The target is a glutaredoxin domain-containing protein from unclassified Theionarchaea.

Target sequence: MNYSLDKYTTHVKGENRGNIVMFTLNSCPWCRKTKQLLNTIGVEYSYVDIDCAAREDRQRLMETLEKWNPACIFPTVVINKDQCISGHNQFRIREALEKHQSTVDKEN

Starting nanobody, numbered sequentially along the chain: QVQLQESGGGLVQAGGSLRLSCVASGRIDDSFRMVWFRQAPGKERKFVAAILSTTTQYAESVKGRFTISRDNAKNTVHLQMNSLKPEDTAVYYCHSIDRRDLLMYWGKGTQVTVSS

Predicted structure:
Amino acid sequence: MNYSLDKYTTHVKGENRGNIVMFTLNSCPWCRKTKQLLNTIGVEYSYVDIDCAAREDRQRLMETLEKWNPACIFPTVVINKDQCISGHNQFRIREALEKHQSTVDKEN
Amino acid sequence: QVQLQESGGGLVQAGGSLRLSCVASGRIDDSFRMVWFRQAPGKERKFVAAILSTTTQYAESVKGRFTISRDNAKNTVHLQMNSLKPEDTAVYYCHSIDRRDLLMYWGKGTQVTVSS
């Protein structure tokens, strides 16, 4: 477990549509718009504002992001520790959430 | 503050090669993650390759054909593009991230056109 990731993670309550983690910058308008999108959809997610972390922890957080998304675009949305969506991409985000919801419904 | 300028683009036949360069106006060192992106007409800007120190990463579509490298003494990053295909046609952008302060910079882009 990445200690720096846990320390800086904010959890937002909502409907469980999979494990959703966002790597963000507090200073990034597109990151805020993506949070607004997820809030409007009402899904549960977590995010890490890397620029709000202490300077000594930022390198470890960036290393984590770089493993998921070599492009290092903000925001980065990681779904189920598998799918990575770069940037504020409303279509791809909604598409990914729909596919996960269908899978969860069938397993229940 | 860093300014990035790409060069080396042009028109090349399929199967050919080009070498792109990205020169930084300010100092870049091993704390900088350097990235090439490309954007075809009407498409989203897509990741091509990245280098941090000596560690490299590539988009699947270019693995084995493209090579990213850096020369810190000259503040330059290169993208060697071999076995070019028409689908590689795009504007290629250089991008930098200083991992210490999270400042990011973009170049203006250089056009690469691959004819069949």

Every structure and outcome here comes from computation, and no binding was measured.

The first step changed the binder's CDR3 with Leu102Thr, and predicted affinity fell sharply. Leucine had rested against the target's helical residues Ile50, Asp51 and Met62. With threonine, the nanobody could not be placed reliably on the target. A short, polar side chain was probably a poor match for this partly greasy patch.

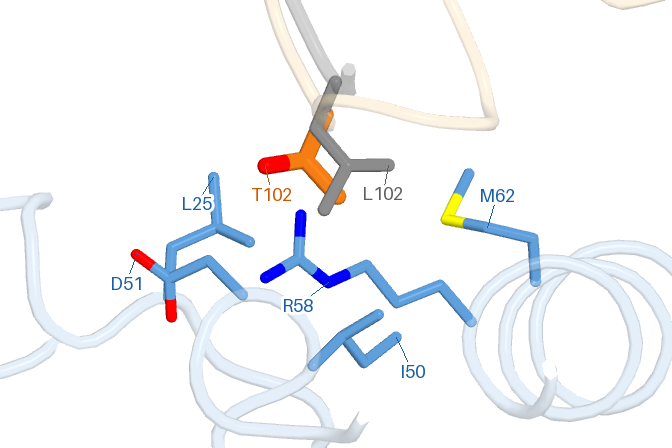
Leu102Thr near the target's Ile50, Asp51 and Met62, with the old side chain gray, the new one orange and target residues blue. These views use one predicted model apiece and draw its polar contacts as dashes; the text follows the consensus of the predictions, so the two can differ.

Leu52Ile, in CDR2, brought a predicted gain and became the template. Leucine had only grazed the target's Glu66, and isoleucine made no lasting contact, so any benefit was probably indirect. The binder's Arg33 gained a salt bridge to Glu66, its Arg99 traded nonpolar contact with Glu66 for Met62, and its Arg100 moved a backbone hydrogen bond from the target's Arg55 to Arg58.

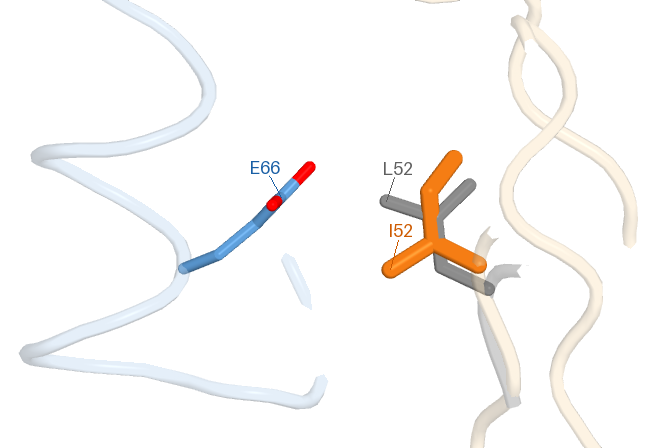
Leu52Ile beside the target's Glu66.

Ile97Arg, in CDR3, was predicted to be highly damaging. Isoleucine had lain against Cys72 in a target loop, and arginine left no dependable model of the complex. A long, charged side chain may have been hard to accommodate in this small nonpolar contact.

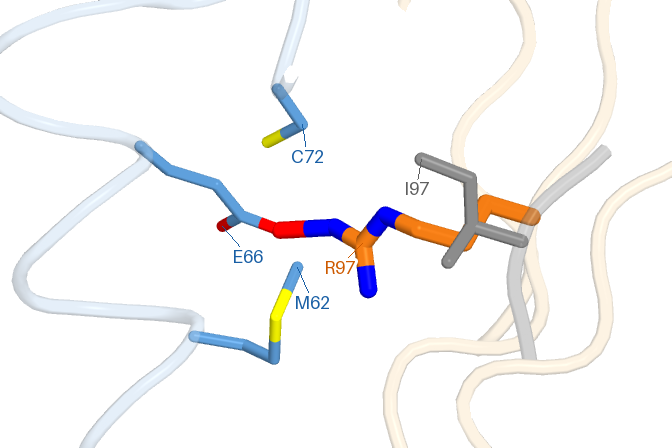
Ile97Arg with the target's Met62, Glu66 and Cys72.

In CDR1, Arg33Lys produced a large predicted loss. Lysine preserved the salt bridge to the target's Glu66 and the hydrogen bond to its Pro70 backbone, but lost arginine's close fit against Glu66, Pro70 and Cys72. The binder's Arg100 also lost its bond to Arg58, while its Asp101 paired with the target's Arg55. In these surroundings, keeping the charge was apparently not enough.

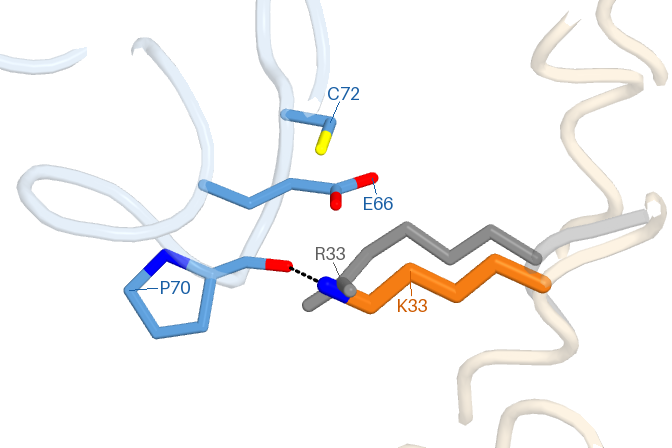
Arg33Lys with the target's Glu66, Pro70 and Cys72.

The CDR2 change Gln57Trp was far inferior by the score. Glutamine had hydrogen-bonded to the backbone of the target's Glu66 and leaned on Pro70. Tryptophan kept only the proline contact, and the binder's Ile97 came away from Cys72. On this template, the ring seemed to offer nothing in exchange for the lost bond.

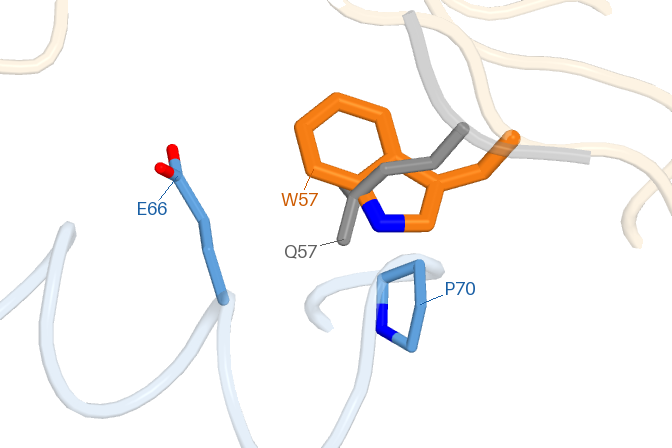
Gln57Trp beside the target's Glu66 and Pro70.

Leu102Ile was predicted to be neutral, and the template kept its leucine. Isoleucine held the same contacts with the target's Ile50, Asp51, Arg58 and Met62 and also reached Leu25, while the binder's Asp101 formed a salt bridge to Arg55. The patch seemed to accept either shape of a hydrophobic side chain this size.

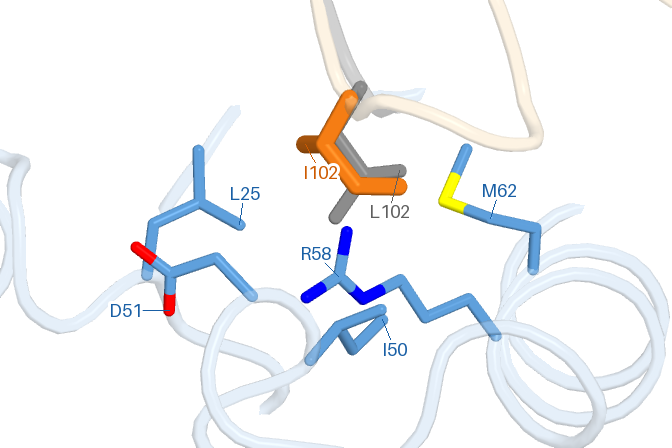
Leu102Ile among the target's Leu25, Ile50, Asp51, Arg58 and Met62.

With Leu102Val, predicted affinity fell. Valine touched the target's Leu25, Ile50 and Arg58 but no longer reached Asp51 or Met62. The binder's Arg100 lost its backbone bond, although Asp101 again paired with Arg55. Valine is one carbon smaller than leucine and threonine is a polar near-match for valine, so the series suggested that both size and hydrophobicity mattered.

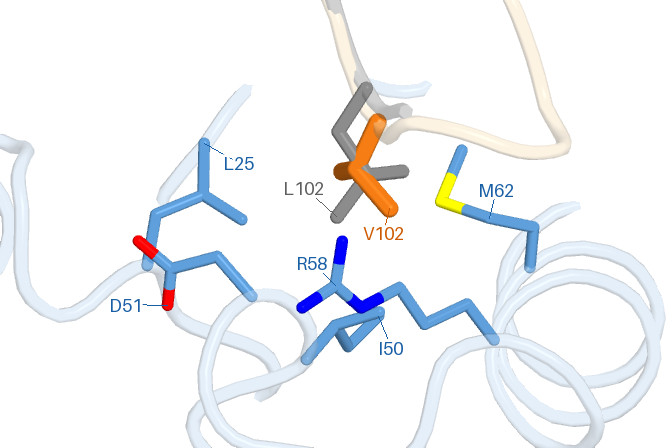
Leu102Val among the target's Leu25, Ile50, Asp51, Arg58 and Met62.

Gln57Val was predicted to be deleterious. Valine could not make glutamine's hydrogen bond and only brushed the target's Pro70. The nanobody shifted, with its Arg33 and Phe47 leaving Pro70 and its Phe37 leaving Ala71. Its Phe47, Ala50 and Ile52 found new contacts along the same target loop, which apparently did not compensate.

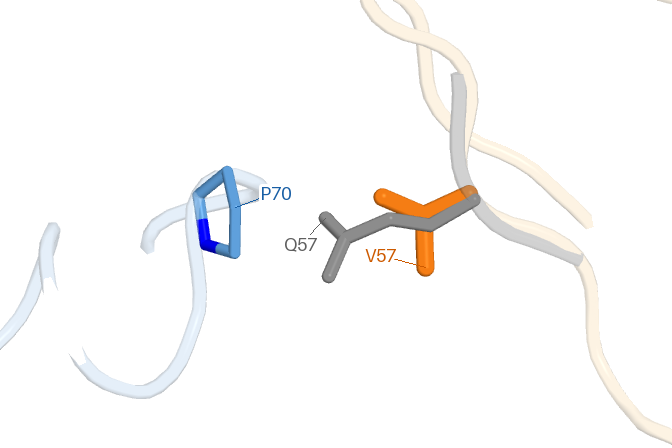
Gln57Val near the target's Pro70, with the old binder laid onto the new pose.

Predicted affinity dropped steeply with Gln57Arg. Glutamine's contacts with the target's Glu66 and Pro70 gave way to an uncertain binding arrangement. A nearby glutamate did not guarantee a home for a positive charge, though without a reliable structure the cause remained unclear.

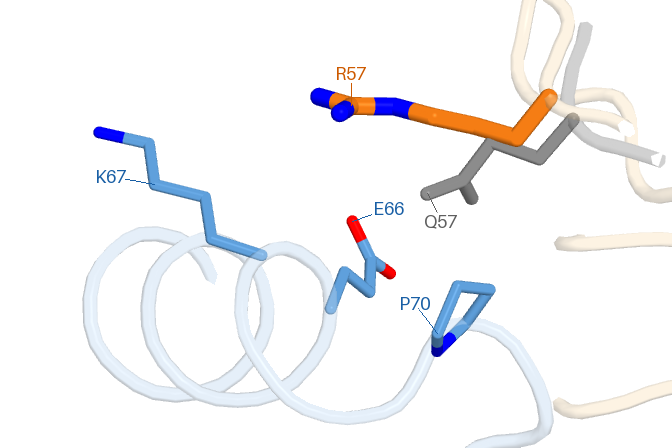
Gln57Arg with the target's Glu66, Lys67 and Pro70.

Arg33Thr led to a predicted loss. Too short and uncharged to replace arginine at the target's Glu66, threonine settled against Ala71 and bonded to its backbone. The nanobody moved, its Glu44 and Arg45 meeting the target's His88 and Trp30, while its framework Phe37 lost Ala71 and Ile73. A long, positive side chain at 33 probably helped hold the original orientation.

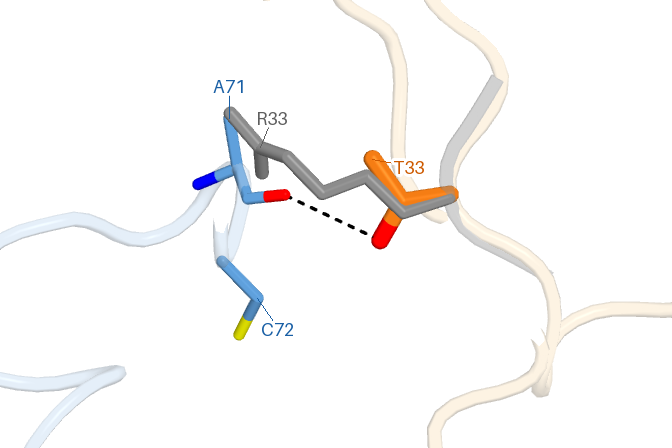
Arg33Thr near the target's Ala71 and Cys72, with the old binder laid onto the new pose.

Arg100Tyr, in CDR3, was predicted to be strongly deleterious. Arginine had bonded to the target's Arg58 through its own backbone, which tyrosine could in principle also do. Yet no convincing complex emerged, and the contacts did not explain why.

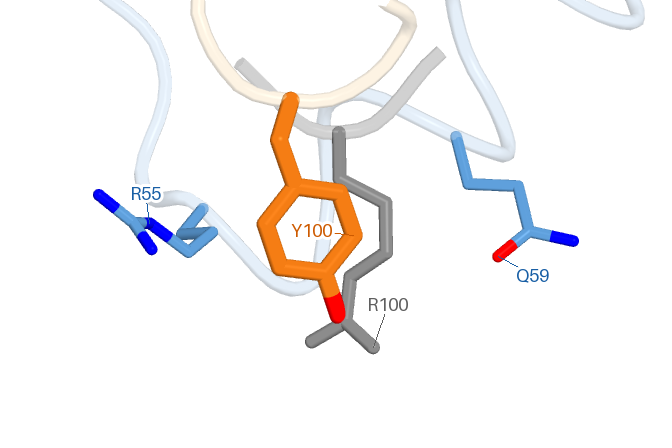
Arg100Tyr beside the target's Arg55 and Gln59.

The next step combined Arg33Lys, Ile52Arg and Arg99Tyr, and predicted affinity rose. All three entered the template. Where isoleucine had made no lasting contact, the binder's Arg52 formed salt bridges to the target's Glu63 and Glu66. Tyr99 gave up arginine's bridges to that same pair, but lay along Gln59, Met62, Glu63 and Glu66 and hydrogen-bonded to Glu66.

The binder's Lys33 retained the Glu66 bridge, the Pro70 backbone bond and contact with Cys72. Its Asp101 paired with the target's Arg55, and its Ile97 loosened from Cys72. In effect, charge pairing moved from CDR3 to CDR2 while an aromatic ring covered the helix. No single change could be credited, but the set succeeded by the score despite including a lysine that had been costly alone.

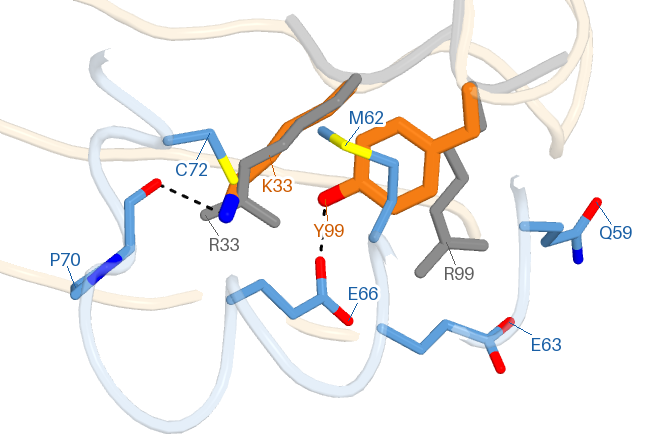
Arg99Tyr and Arg33Lys with the target's Gln59, Met62, Glu63, Glu66, Pro70 and Cys72.

Together, Tyr99Asn, Arg100His and Leu102Met gave a large predicted loss. Asparagine kept only the target's Met62 from tyrosine's broad footprint, and the binder's Arg52 lost Glu63. His100 made backbone bonds to the target's Arg55 and Arg58, and Met102 added Leu25 and Phe74 to leucine's contacts. The thinner coverage of the helix was a plausible cause, though the changes were not separated here.

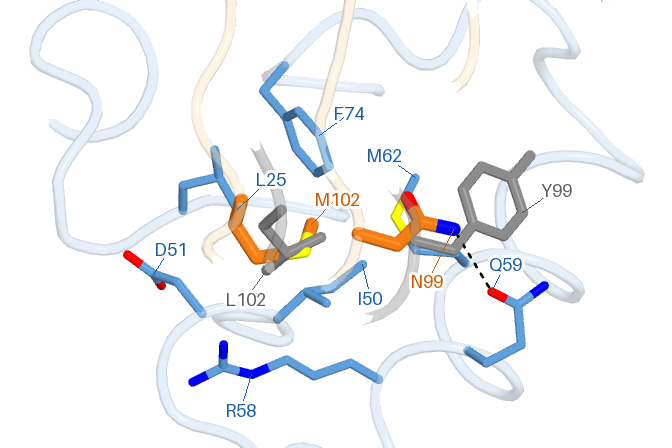
Leu102Met and Tyr99Asn with the target's Leu25, Ile50, Gln59, Met62 and Phe74.

The combination of Lys33Asn, Ala50Trp and Asp101Gln was far inferior by the score and yielded no trustworthy complex. It removed the charges that had paired with the target's Glu66 and Arg55, and put a bulky ring where the binder's alanine had just skimmed Pro70. Any of these could have contributed.

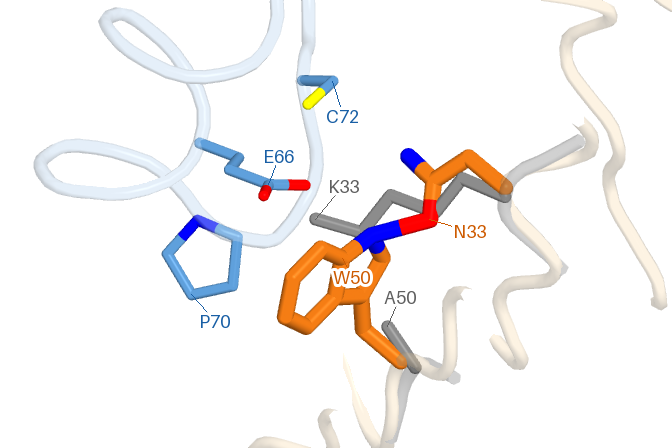
Lys33Asn and Ala50Trp near the target's Glu66, Pro70 and Cys72, with the variant laid onto the earlier design's pose.

On the current template, Ile97Arg was again predicted to be highly damaging. Isoleucine had only light contact with the target's Met62, Ala71 and Cys72. Arginine reached Cys72, bridged to Glu66 and bonded to the Pro70 backbone, while the binder's Phe37 lost Ile73. Those new partners already served the binder's Lys33, so the extra contacts may have come with crowding.

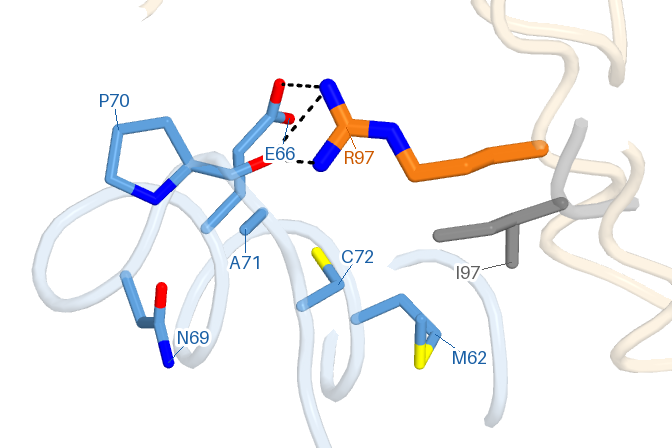
Ile97Arg with the target's Met62, Glu66, Pro70, Ala71 and Cys72.

Arg100His alone was predicted to be tolerated, with no real change, and was not kept. Histidine preserved the backbone bond to the target's Arg58 and rested against Arg55, where arginine had brought two positive charges close together. Relieving that pairing gave no evident benefit. The result also made histidine a less likely culprit in the earlier triple change.

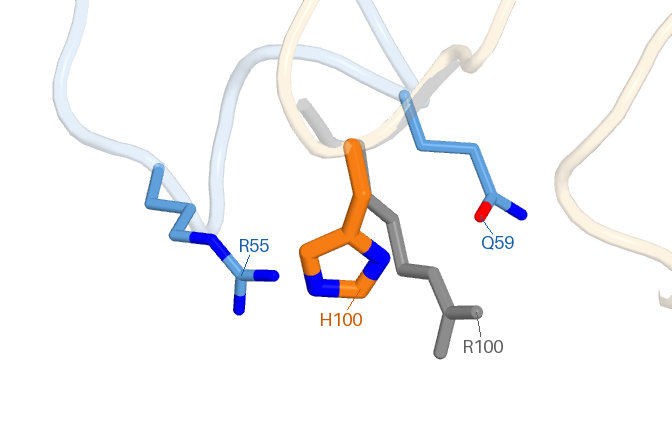
Arg100His beside the target's Arg55 and Gln59.

Gln57Trp, tried on this template, was predicted to be advantageous and was carried forward. Glutamine's hydrogen bond disappeared as before, but the ring now lay against the target's Glu66 as well as Pro70. The same change had caused a large predicted loss before Lys33, Arg52 and Tyr99 were in the binder. Those residues, all engaging Glu66, may have shaped a better surface for the ring.

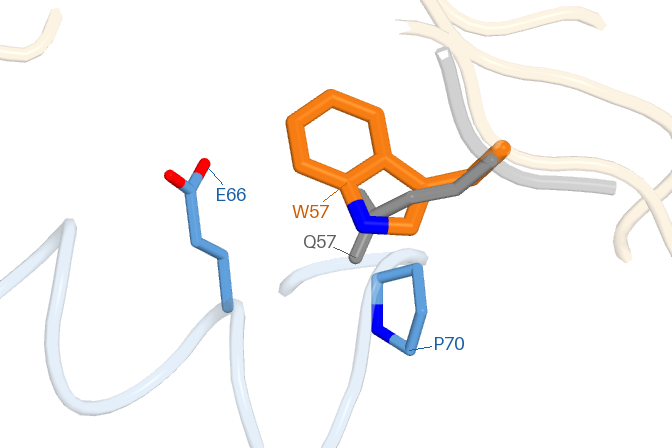
Gln57Trp beside the target's Glu66 and Pro70.

With Ile97Phe, predicted affinity fell a long way. Phenylalanine replaced isoleucine's light touches with firmer contact on the target's Met62, Cys72 and Phe74, but the binder's Met104 lost its own hold on Phe74. As with arginine, a larger side chain at 97 seemed to gain contacts at a neighbor's expense.

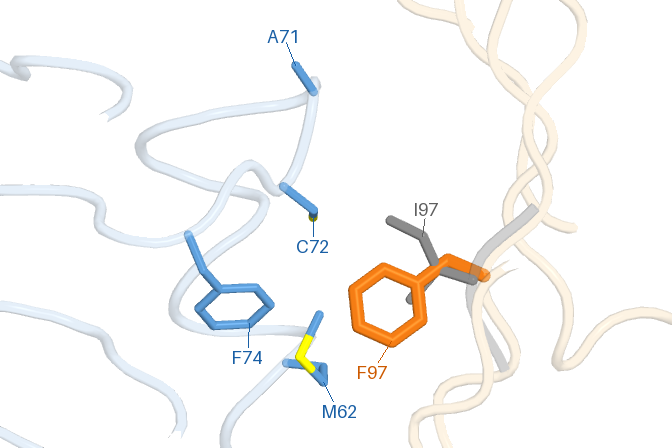
Ile97Phe among the target's Met62, Ala71, Cys72 and Phe74.

The reversion Lys33Arg was predicted to be deleterious, so lysine stayed. Arginine kept lysine's interactions with the target's Glu66, Pro70 and Cys72 and fitted more closely against Pro70, so the contacts did not account for the loss. The preference at this position had reversed since the early template, perhaps because the slimmer lysine better suited its new neighbors.

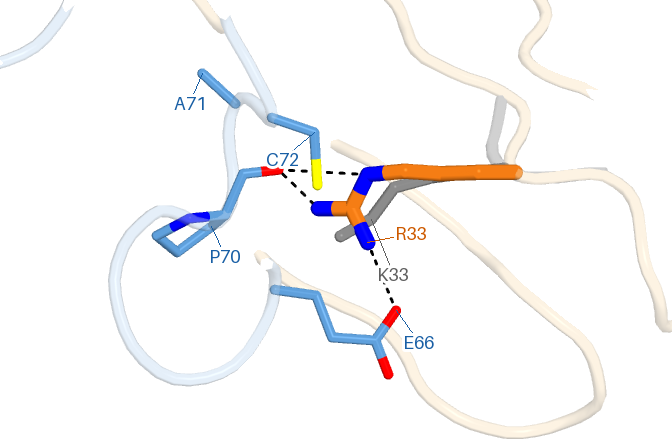
Lys33Arg with the target's Glu66, Pro70, Ala71 and Cys72.

The best design carried Arg33Lys, Leu52Arg, Gln57Trp and Arg99Tyr. It was far superior to the starting nanobody by the score, and its interface was modelled with confidence.

Final sequence: QVQLQESGGGLVQAGGSLRLSCVASGRIDDSFKMVWFRQAPGKERKFVAAIRSTTTWYAESVKGRFTISRDNAKNTVHLQMNSLKPEDTAVYYCHSIDYRDLLMYWGKGTQVTVSS

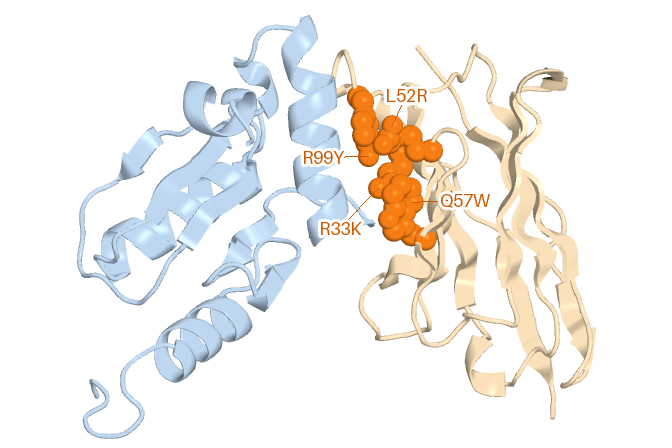
The whole final complex, with the target pale blue, the binder pale orange and the side chains that differ from the start as orange spheres.

The predictions favored a binder built around the target's Glu66 and the loop from Pro70 to Phe74. At the acidic helix, the preferred combination was lysine at binder position 33, arginine at 52 to bridge Glu63 and Glu66, and tyrosine at 99 to cover Gln59 and Met62. With these in place, tryptophan at 57 was favored against Glu66 and Pro70. The binder's Phe37, Phe47 and Met104 supplied nonpolar contact along the loop, although none was varied. Position 102 called for leucine or isoleucine against the target's Ile50 and Met62.

The predictions disfavored valine or threonine at binder position 102, arginine or phenylalanine at 97, threonine at 33, valine or arginine at 57, and tyrosine at 100. Extra contacts alone were no guarantee of a predicted gain, and the choices at 33 and 57 had to be judged together with the other residues surrounding the target's Glu66.